Q: The target is the signal recognition particle 19 kDa protein from Aeropyrum: MVFLREKEGPSGGSGRRIILWPAYFDSTLPRRLGRRVPRDMGVPSPKPEDVAEAARRAGFEAVVEESSYPRLWWRVRRRIVVLAPEDVSKTDIIKAVATELRKIAAARRKRS

The starting binder is an antibody Fv: VH: EVQLVQSGAELKKPGESLKISCKASGYSFTDATIVWVRQMPGEGLEWMGSIYPKKSAPRYSLSFEGRVTFSVDKSTTTAYLQWSSLKVSDSAIYYCARRDVKDYYKPYFDPWGQGTLVTVSS VL: DIVMTQSPSSLSASVGDRVTITCRASQSVTYLFNWYQQKPGKAPKVLIYAADTLESGIPSRFSGSGSGSHFTLTISSLQPEDFATYYCQEFNYSTPSTFGQGTKVEIK

Modelled complex:
């Protein structure tokens, strides 16, 4: 059996996973249903892929992830996983993503 | 005044260990991240990695992971860069720099330390 | 890994000249893009952040522009104190940061 030896010194190489739900940014939802930004800072019914792209434009790695609900085990909801260092807050990430998400939404209206 | 003051020049032989320091003053040490940058003679700037003092959380570029260790001492507001076994190719100027964590939109490096010249030769 | 390529690697110019330095990334990068000035024997100093925003205390003859994979630093009228090496930098919170190889601006 081969034992993996932990590296000596500081813990390295791990950011933290920050979970974002599309509802955080959804201007069509009340706060009680998950919105976390003011309505004028959100977009209507944002797609998970656009939230992930907004996170990438904001300066983070981000992926869309499927997640099962415990109470609704047959339903899969999509969320965004953002890789963040320990020195940036979730609140700042949400604000930055909202800003970039509005830019993405605006660009889509101009393609009509 | 925010300052980073680095330890003096080092002349070492291959295989020796070395620990250089970066003393921070003029700000709350846990309100920013310390970044390490290498500049080889006549060459450009190379990001080595960073350490967030509040969490003692280092991050390394692939080129430096396993080659160097970052650490901090919060009681002396000092960051450290160390090698367990120096190579001639480690000869360079090493800078520490501050990256503020309070302004998400300004992740640039300011201020920088004056640099530490490390010369490794037989 | 992102490669940042500056053009030119060096240039000679006279006081009063307009100087343009470009930086190309091997893939699209974010607006968290910075420019630094380094004089001989000194540490680097930030000039421009967020691609186009002038840092406090930096003269208005410096300007930045660009997005995606192509960025430009312009010095509108070169001054004696501007003879230095200039570096671009891309920054990403999740991944290692990368500097360009530098552009040395010398007196003609």
């Amino acid at each position: 059996m081969v034992f993996l030896r932990e590296k000596e010194g500081p813990s390295g190489g791990s950011g933290r996973r920050i979970i974002l739900w599309p509802a955080y940014f959804d201007s069509t939802l009340p706060r009680r249903l998950g919105r976390r930004v003011p309505r004028d800072m959100g977009v209507p019914s944002p797609k998970p892929e656009d939230v992930a792209e907004a996170a990438r434009r904001a300066g983070f790695e981000a992926v869309v992830e499927e997640s099962s609900y415990p109470r609704l085990w047959w339903r899969v909801r999509r969320r965004i996983v953002v890789l963040a260092p320990e020195d940036v807050s979730k609140t700042d990430i949400i604000k930055a993503v909202a800003t970039e998400l509005r830019k993405i939404a605006a660009a889509r209206r101009k393609r009509s | 005044e925010v300052q980073l003051v680095q330890s003096g020049a080092e002349l070492k032989k291959p295989g020796e260990s070395l620990k250089i320091s970066c003393k921070a003053s003029g700000y709350s040490f846990t309100d920013a991240t310390i970044v390490w940058v290498r500049q080889m003679p006549g060459e450009g700037l190379e990001w080595m990695g960073s350490i967030y003092p509040k969490k003692s959380a280092p991050r390394y570029s692939l080129s430096f992971e396993g080659r160097v260790t970052f650490s901090v001492d919060k009681s002396t507001t000092t960051a450290y860069l160390q090698w367990s076994s120096l190579k001639v190719s480690d000869s360079a100027i090493y800078y520490c720099a501050r990256r503020d964590v309070k302004d998400y939109y300004k992740p640039y490096f300011d201020p920088w330390g004056q640099g530490t010249l490390v010369t490794v030769s037989s | 890994d992102i490669v940042m390529t500056q053009s030119p690697s060096s240039l000679s110019a006279s006081v009063g000249d307009r100087v343009t330095i470009t930086c190309r990334a091997s893939q699209s990068v974010t607006y968290l893009f910075n420019w630094y000035q380094q004089k001989p024997g000194k540490a680097p100093k930030v000039l421009i952040y967020a691609a186009d925003t002038l840092e406090s205390g930096i003269p208005s003859r410096f300007s930045g522009s660009g997005s995606g994979s192509h960025f430009t630093l312009t010095i509108s009228s070169l001054q004696p104190e501007d003879f230095a090496t200039y570096y671009c930098q891309e920054f990403n919170y999740s991944t290692p940061s990368t500097f360009g190889q530098g552009t040395k601006v010398e007196i003609k």

How does it sit?

A: Every structure and outcome here is computed, with no affinity measurement behind it. Numbering runs sequentially along each chain; H: and L: mark the binder's heavy and light chains, and target residues have no prefix.

The heavy chain surrounds the loop carrying P85, E86 and D87. H:R99 forms a salt bridge with D87 and H:T33 a hydrogen bond, while H:Y52, H:K55, H:A57, H:R59 and H:V101 pack around the loop. H:Y104 reaches toward A96, and the framework residue H:E65 pairs with K7. The light chain follows R57 through E61, with L:Y93 and L:S94 hydrogen-bonding to the target's backbone. This design is the first template, the running best against which each variant is compared.

Q: What does H:R99Y do to the CDR-H3 arginine paired with D87?

A: It is predicted to weaken binding greatly, and no reliable pose emerges. Tyrosine has no positive charge to offer the carboxylate, which probably costs the interface an anchor.

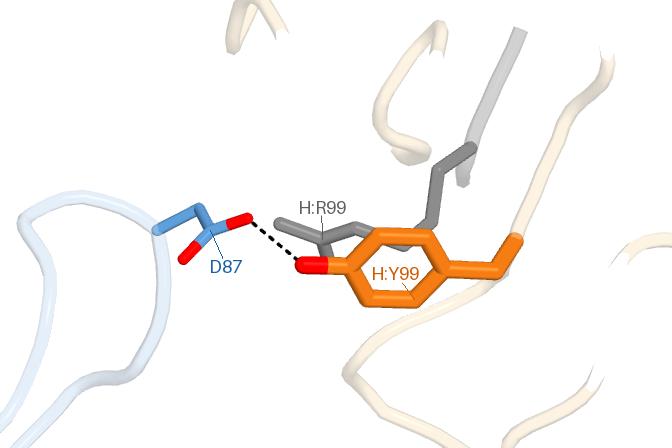
H:R99Y beside target D87, with the old side chain gray, the new one orange and target residues blue. Here and below, any dashes link polar atoms that lie close in one sampled model; the text follows the consensus of the predictions, so the two can differ.

Q: H:Y104 hydrogen-bonds to the A58 backbone and packs against F60 and A96, while H:Y105 only grazes A96 and T99. What about H:Y104P/H:Y105L?

A: Predicted binding is about the same, so the template stays. The proline rests on D92 and A96, and the leucine on A58, A96 and T99. New nonpolar packing may offset the lost hydrogen bond and F60 contact, though the two changes cannot be judged separately.

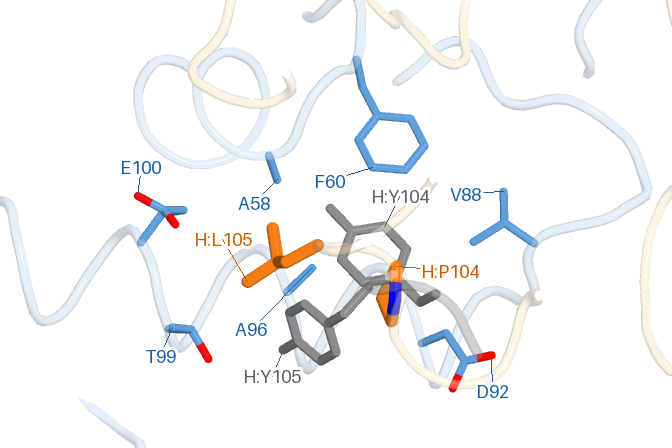
H:Y104P/H:Y105L with target A58, F60, D92, A96 and T99.

Q: In CDR-L3, L:Y93 lies against F60 and P85 and shares a backbone hydrogen bond with G59. How does L:Y93L fare?

A: It is expected to hurt badly, leaving no dependable pose. Leucine is hydrophobic, but its shorter, branched shape may be a poor substitute for a flat ring against phenylalanine and proline.

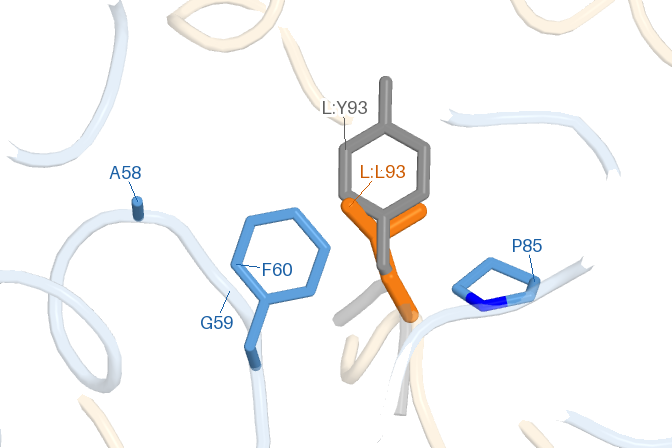
L:Y93L near target G59, F60 and P85.

Q: H:Y52 in CDR-H2 packs against E86 and D87. What happens with H:Y52R?

A: Binding is predicted to weaken sharply, and the complex cannot be placed with confidence. Although arginine complements those acids in charge, the site may need the ring's firm packing more.

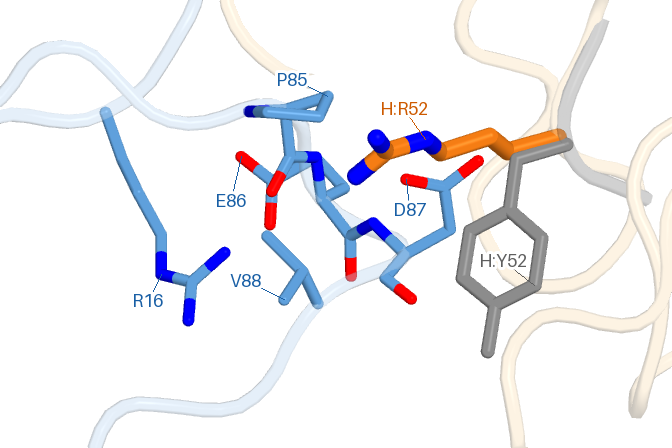
H:Y52R laid onto the earlier design's pose, near target P85, E86 and D87.

Q: And H:Y104Q alone, replacing the tyrosine that meets A58, F60 and A96?

A: That is expected to hurt. Glutamine keeps only the A96 contact, although H:Y105 gains a hydrogen bond to E100. The proline variant also let go of A58 and F60 without a net cost, so the trouble may be a flexible, polar side chain supplying too little replacement packing.

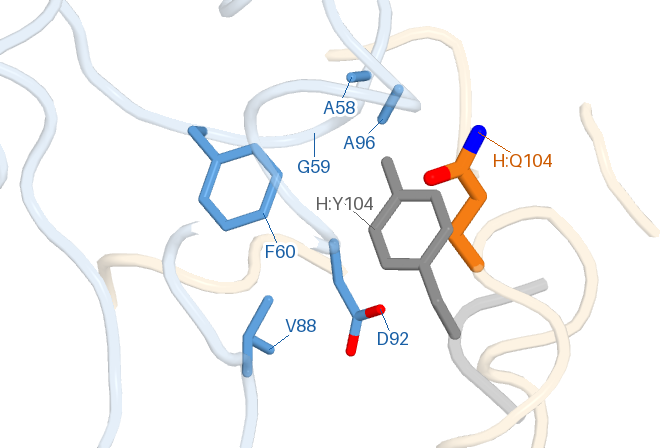
H:Y104Q with target A58, F60 and A96.

Q: What if L:Y93S replaces the ring against F60 and P85?

A: The prediction is much weaker binding, with no trustworthy pose. Serine could in principle keep the backbone bond to G59, but is probably too small to cover those hydrophobic residues.

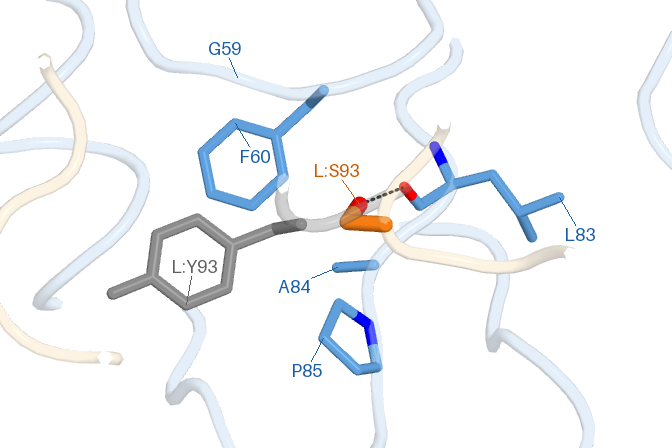
L:Y93S near target G59, F60 and P85.

Q: And L:Y93W, at that same spot beside G59, F60 and P85?

A: It is predicted to weaken binding, though less severely. Tryptophan keeps those contacts and reaches V88, but the pose shifts: H:Y104 loses A58 and F60, and L:S94 also leaves F60. An aromatic ring seems to suit the site, but this larger one may displace its neighbours.

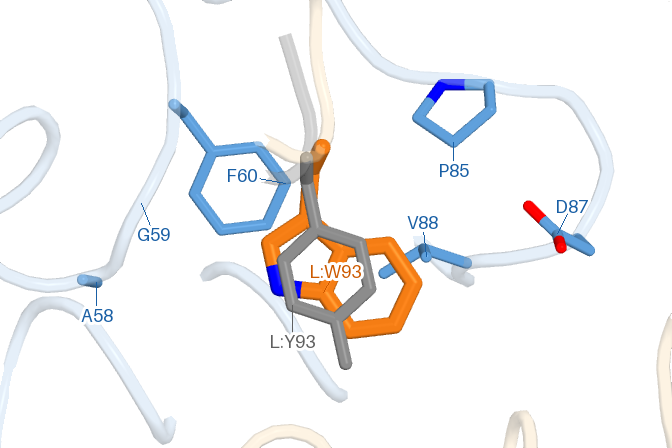
L:Y93W with target G59, F60, P85 and V88.

Q: L:T30 in CDR-L1 touches R57 and G59. What comes of L:T30S?

A: This change is expected to help, and the variant becomes the template. Serine keeps R57, while L:N92 now meets G59 and L:Y31 meets E100. Removing a methyl group may let the neighbouring residues settle closer.

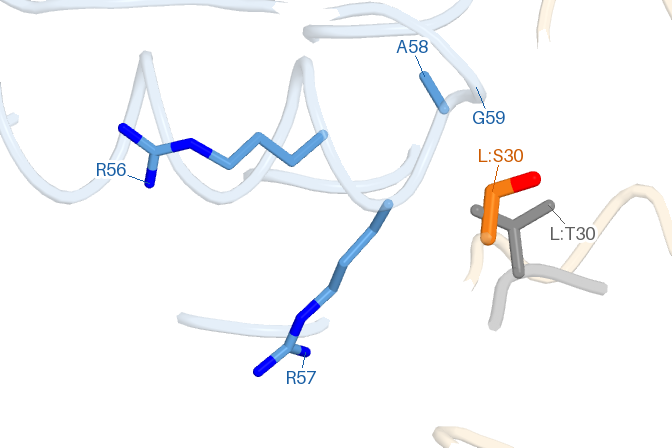
L:T30S beside target R57 and G59.

Q: Back at the salt bridge with D87, what does H:R99N do?

A: It is expected to hurt greatly, and no convincing pose is found. Asparagine is polar but short and neutral. Together with the tyrosine result, this suggests D87 needs a positively charged partner that can reach it.

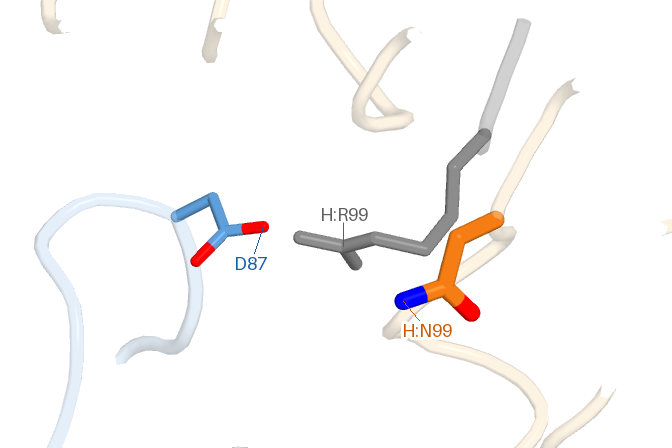
H:R99N beside target D87.

Q: H:P58 in CDR-H2 just brushes S11. How about H:P58Y?

A: Binding is predicted to strengthen, making this the new template. The pose shifts and the tyrosine packs against G9 and P10. The ring may help by adding contact with this loop, though removing proline could also relax the binder's backbone.

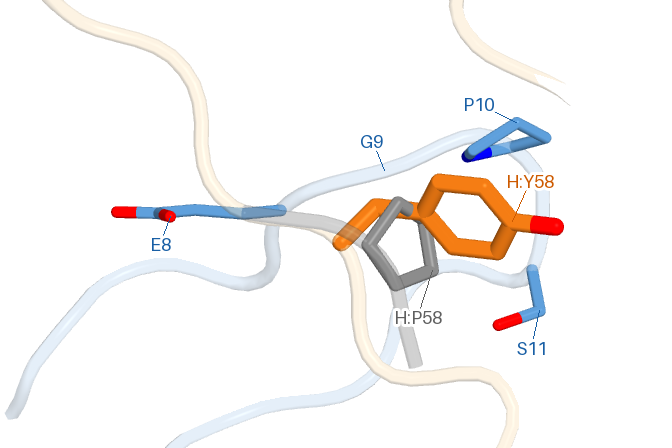
H:P58Y near target G9, P10 and S11.

Q: L:Y31 now packs against R57, A58 and E100, with a backbone hydrogen bond to R57. What follows from L:Y31N?

A: Predicted binding hardly moves, and the template keeps its tyrosine. Asparagine preserves the backbone bond and hydrogen-bonds to E100, which may make up for the lost packing.

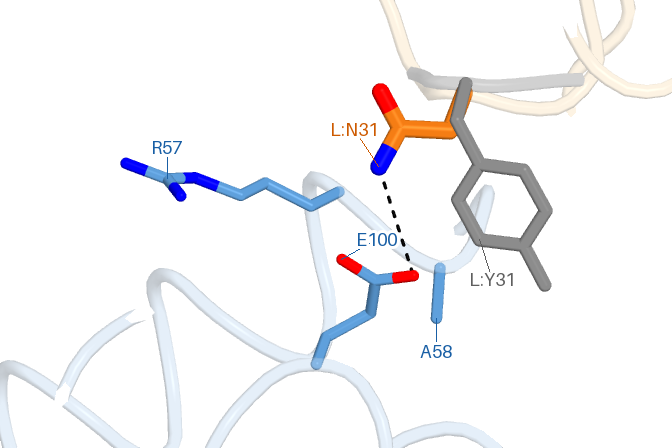
L:Y31N with target R57, A58 and E100.

Q: In this template H:R59 only skims R5 and P85, and L:S30 rests on R57. What about H:R59P/L:S30Y?

A: Together they are predicted to weaken binding substantially. The proline touches L4, and the tyrosine hydrogen-bonds to E53 and packs against R56 and R57. However, the pose shifts, L:Y31 loses its backbone bond to R57, and L:N92 leaves F60. Bulk at L:30 or a proline distorting CDR-H2 could be responsible; the pair does not reveal which.

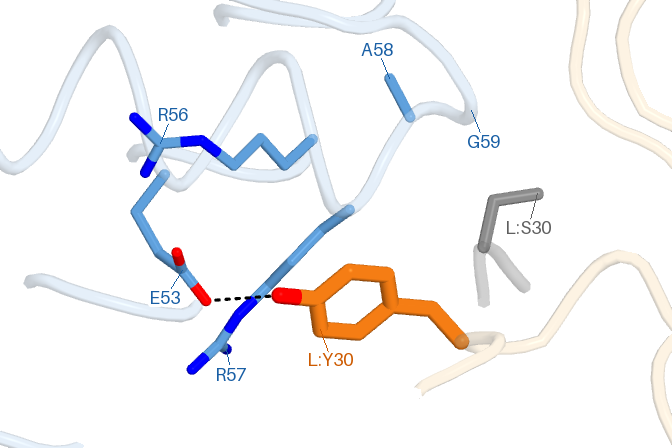
L:S30Y with target E53, R56 and R57.

Q: H:Y105 has only a glancing contact with A96 and T99, and L:T95 packs against E61. How does H:Y105R/L:T95R fare?

A: The pair is expected to help and is carried into the template. L:R95 forms a salt bridge with E61, while H:R105 has no lasting target contact. L:N92 gains a hydrogen bond to the G59 backbone, although H:Y104 and L:Y31 lose their bonds to A58 and R57. The salt bridge is a plausible source of the gain, but neither change appears alone.

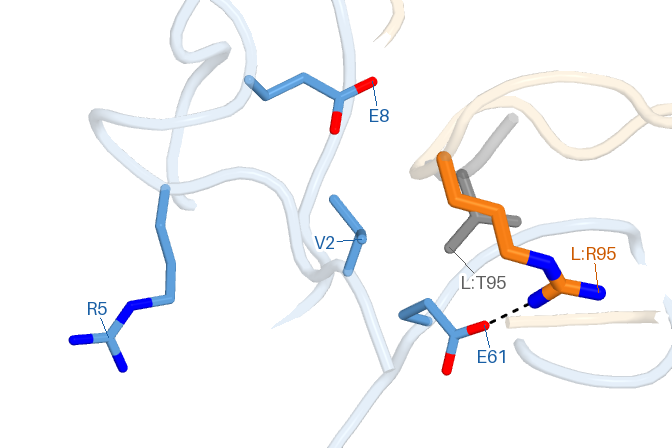
L:T95R beside target E61.

Q: L:Y93 now touches V88 as well as G59, F60 and P85. What does L:Y93L do in this template?

A: Again it is predicted to weaken binding greatly. This time there is a pose, with leucine keeping the G59 bond and touching F60 and P85, but missing V88. That modest loss hardly explains so large an effect, though all the substitutions here point to a preference for tyrosine's size and shape.

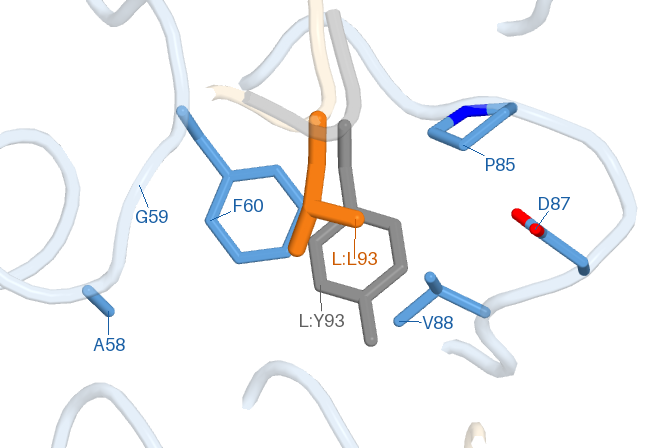
L:Y93L with target G59, F60, P85 and V88.

Q: L:Y31 now rests on A58, while L:N92 hydrogen-bonds to the G59 backbone and packs against F60. What happens with L:Y31D/L:N92F?

A: They are expected to hurt severely. The aspartate sits near the similarly charged E100. The phenylalanine packs along G59, F60 and E61 without the hydrogen bond, and the L:R95 salt bridge disappears. Charge repulsion and lost polar contacts could both contribute.

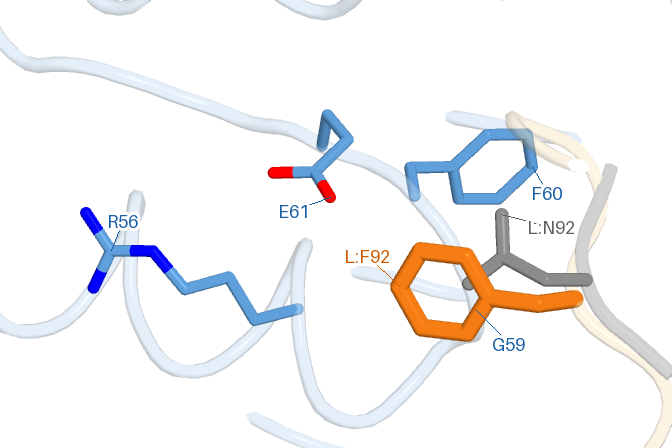
L:N92F with target G59, F60 and E61.

Q: Which design is best overall?

A: The template carrying H:P58Y/H:Y105R/L:T30S/L:T95R: VH: EVQLVQSGAELKKPGESLKISCKASGYSFTDATIVWVRQMPGEGLEWMGSIYPKKSAYRYSLSFEGRVTFSVDKSTTTAYLQWSSLKVSDSAIYYCARRDVKDYRKPYFDPWGQGTLVTVSS VL: DIVMTQSPSSLSASVGDRVTITCRASQSVSYLFNWYQQKPGKAPKVLIYAADTLESGIPSRFSGSGSGSHFTLTISSLQPEDFATYYCQEFNYSRPSTFGQGTKVEIK

It is predicted to bind far more strongly than the start, with a confidently modelled interface. The H:Y58 packing against G9 and P10 is not among its main contacts, so that explanation remains tentative.

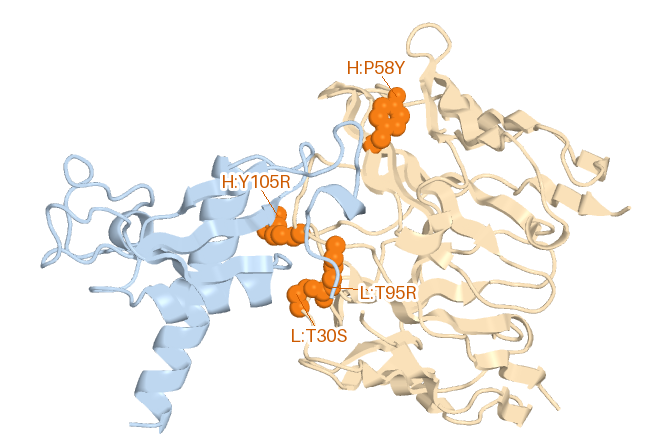
The whole final complex, with the target pale blue, the binder pale orange and side chains that differ from the start as orange spheres.

Q: What does this target want from a binder?

A: The predictions favor a long, positive side chain at H:99 facing D87, tyrosine at H:52 against E86 and D87, and tyrosine at L:93 against F60, P85 and V88. L:N92, L:Y93 and L:S94 hold the target backbone at G59, E61 and L83. A small residue suits L:30 and tyrosine suits H:58, while arginine at L:95 probably helps by pairing with E61. L:31 accepts a neutral polar residue, and H:104 can give up its ring when changed along with H:105.

They argue against neutralizing H:99, replacing either core tyrosine, or putting glutamine at H:104. With less certainty, because these came in pairs, they also disfavor an acid near E100, bulk at L:30 or L:92, and proline at H:59.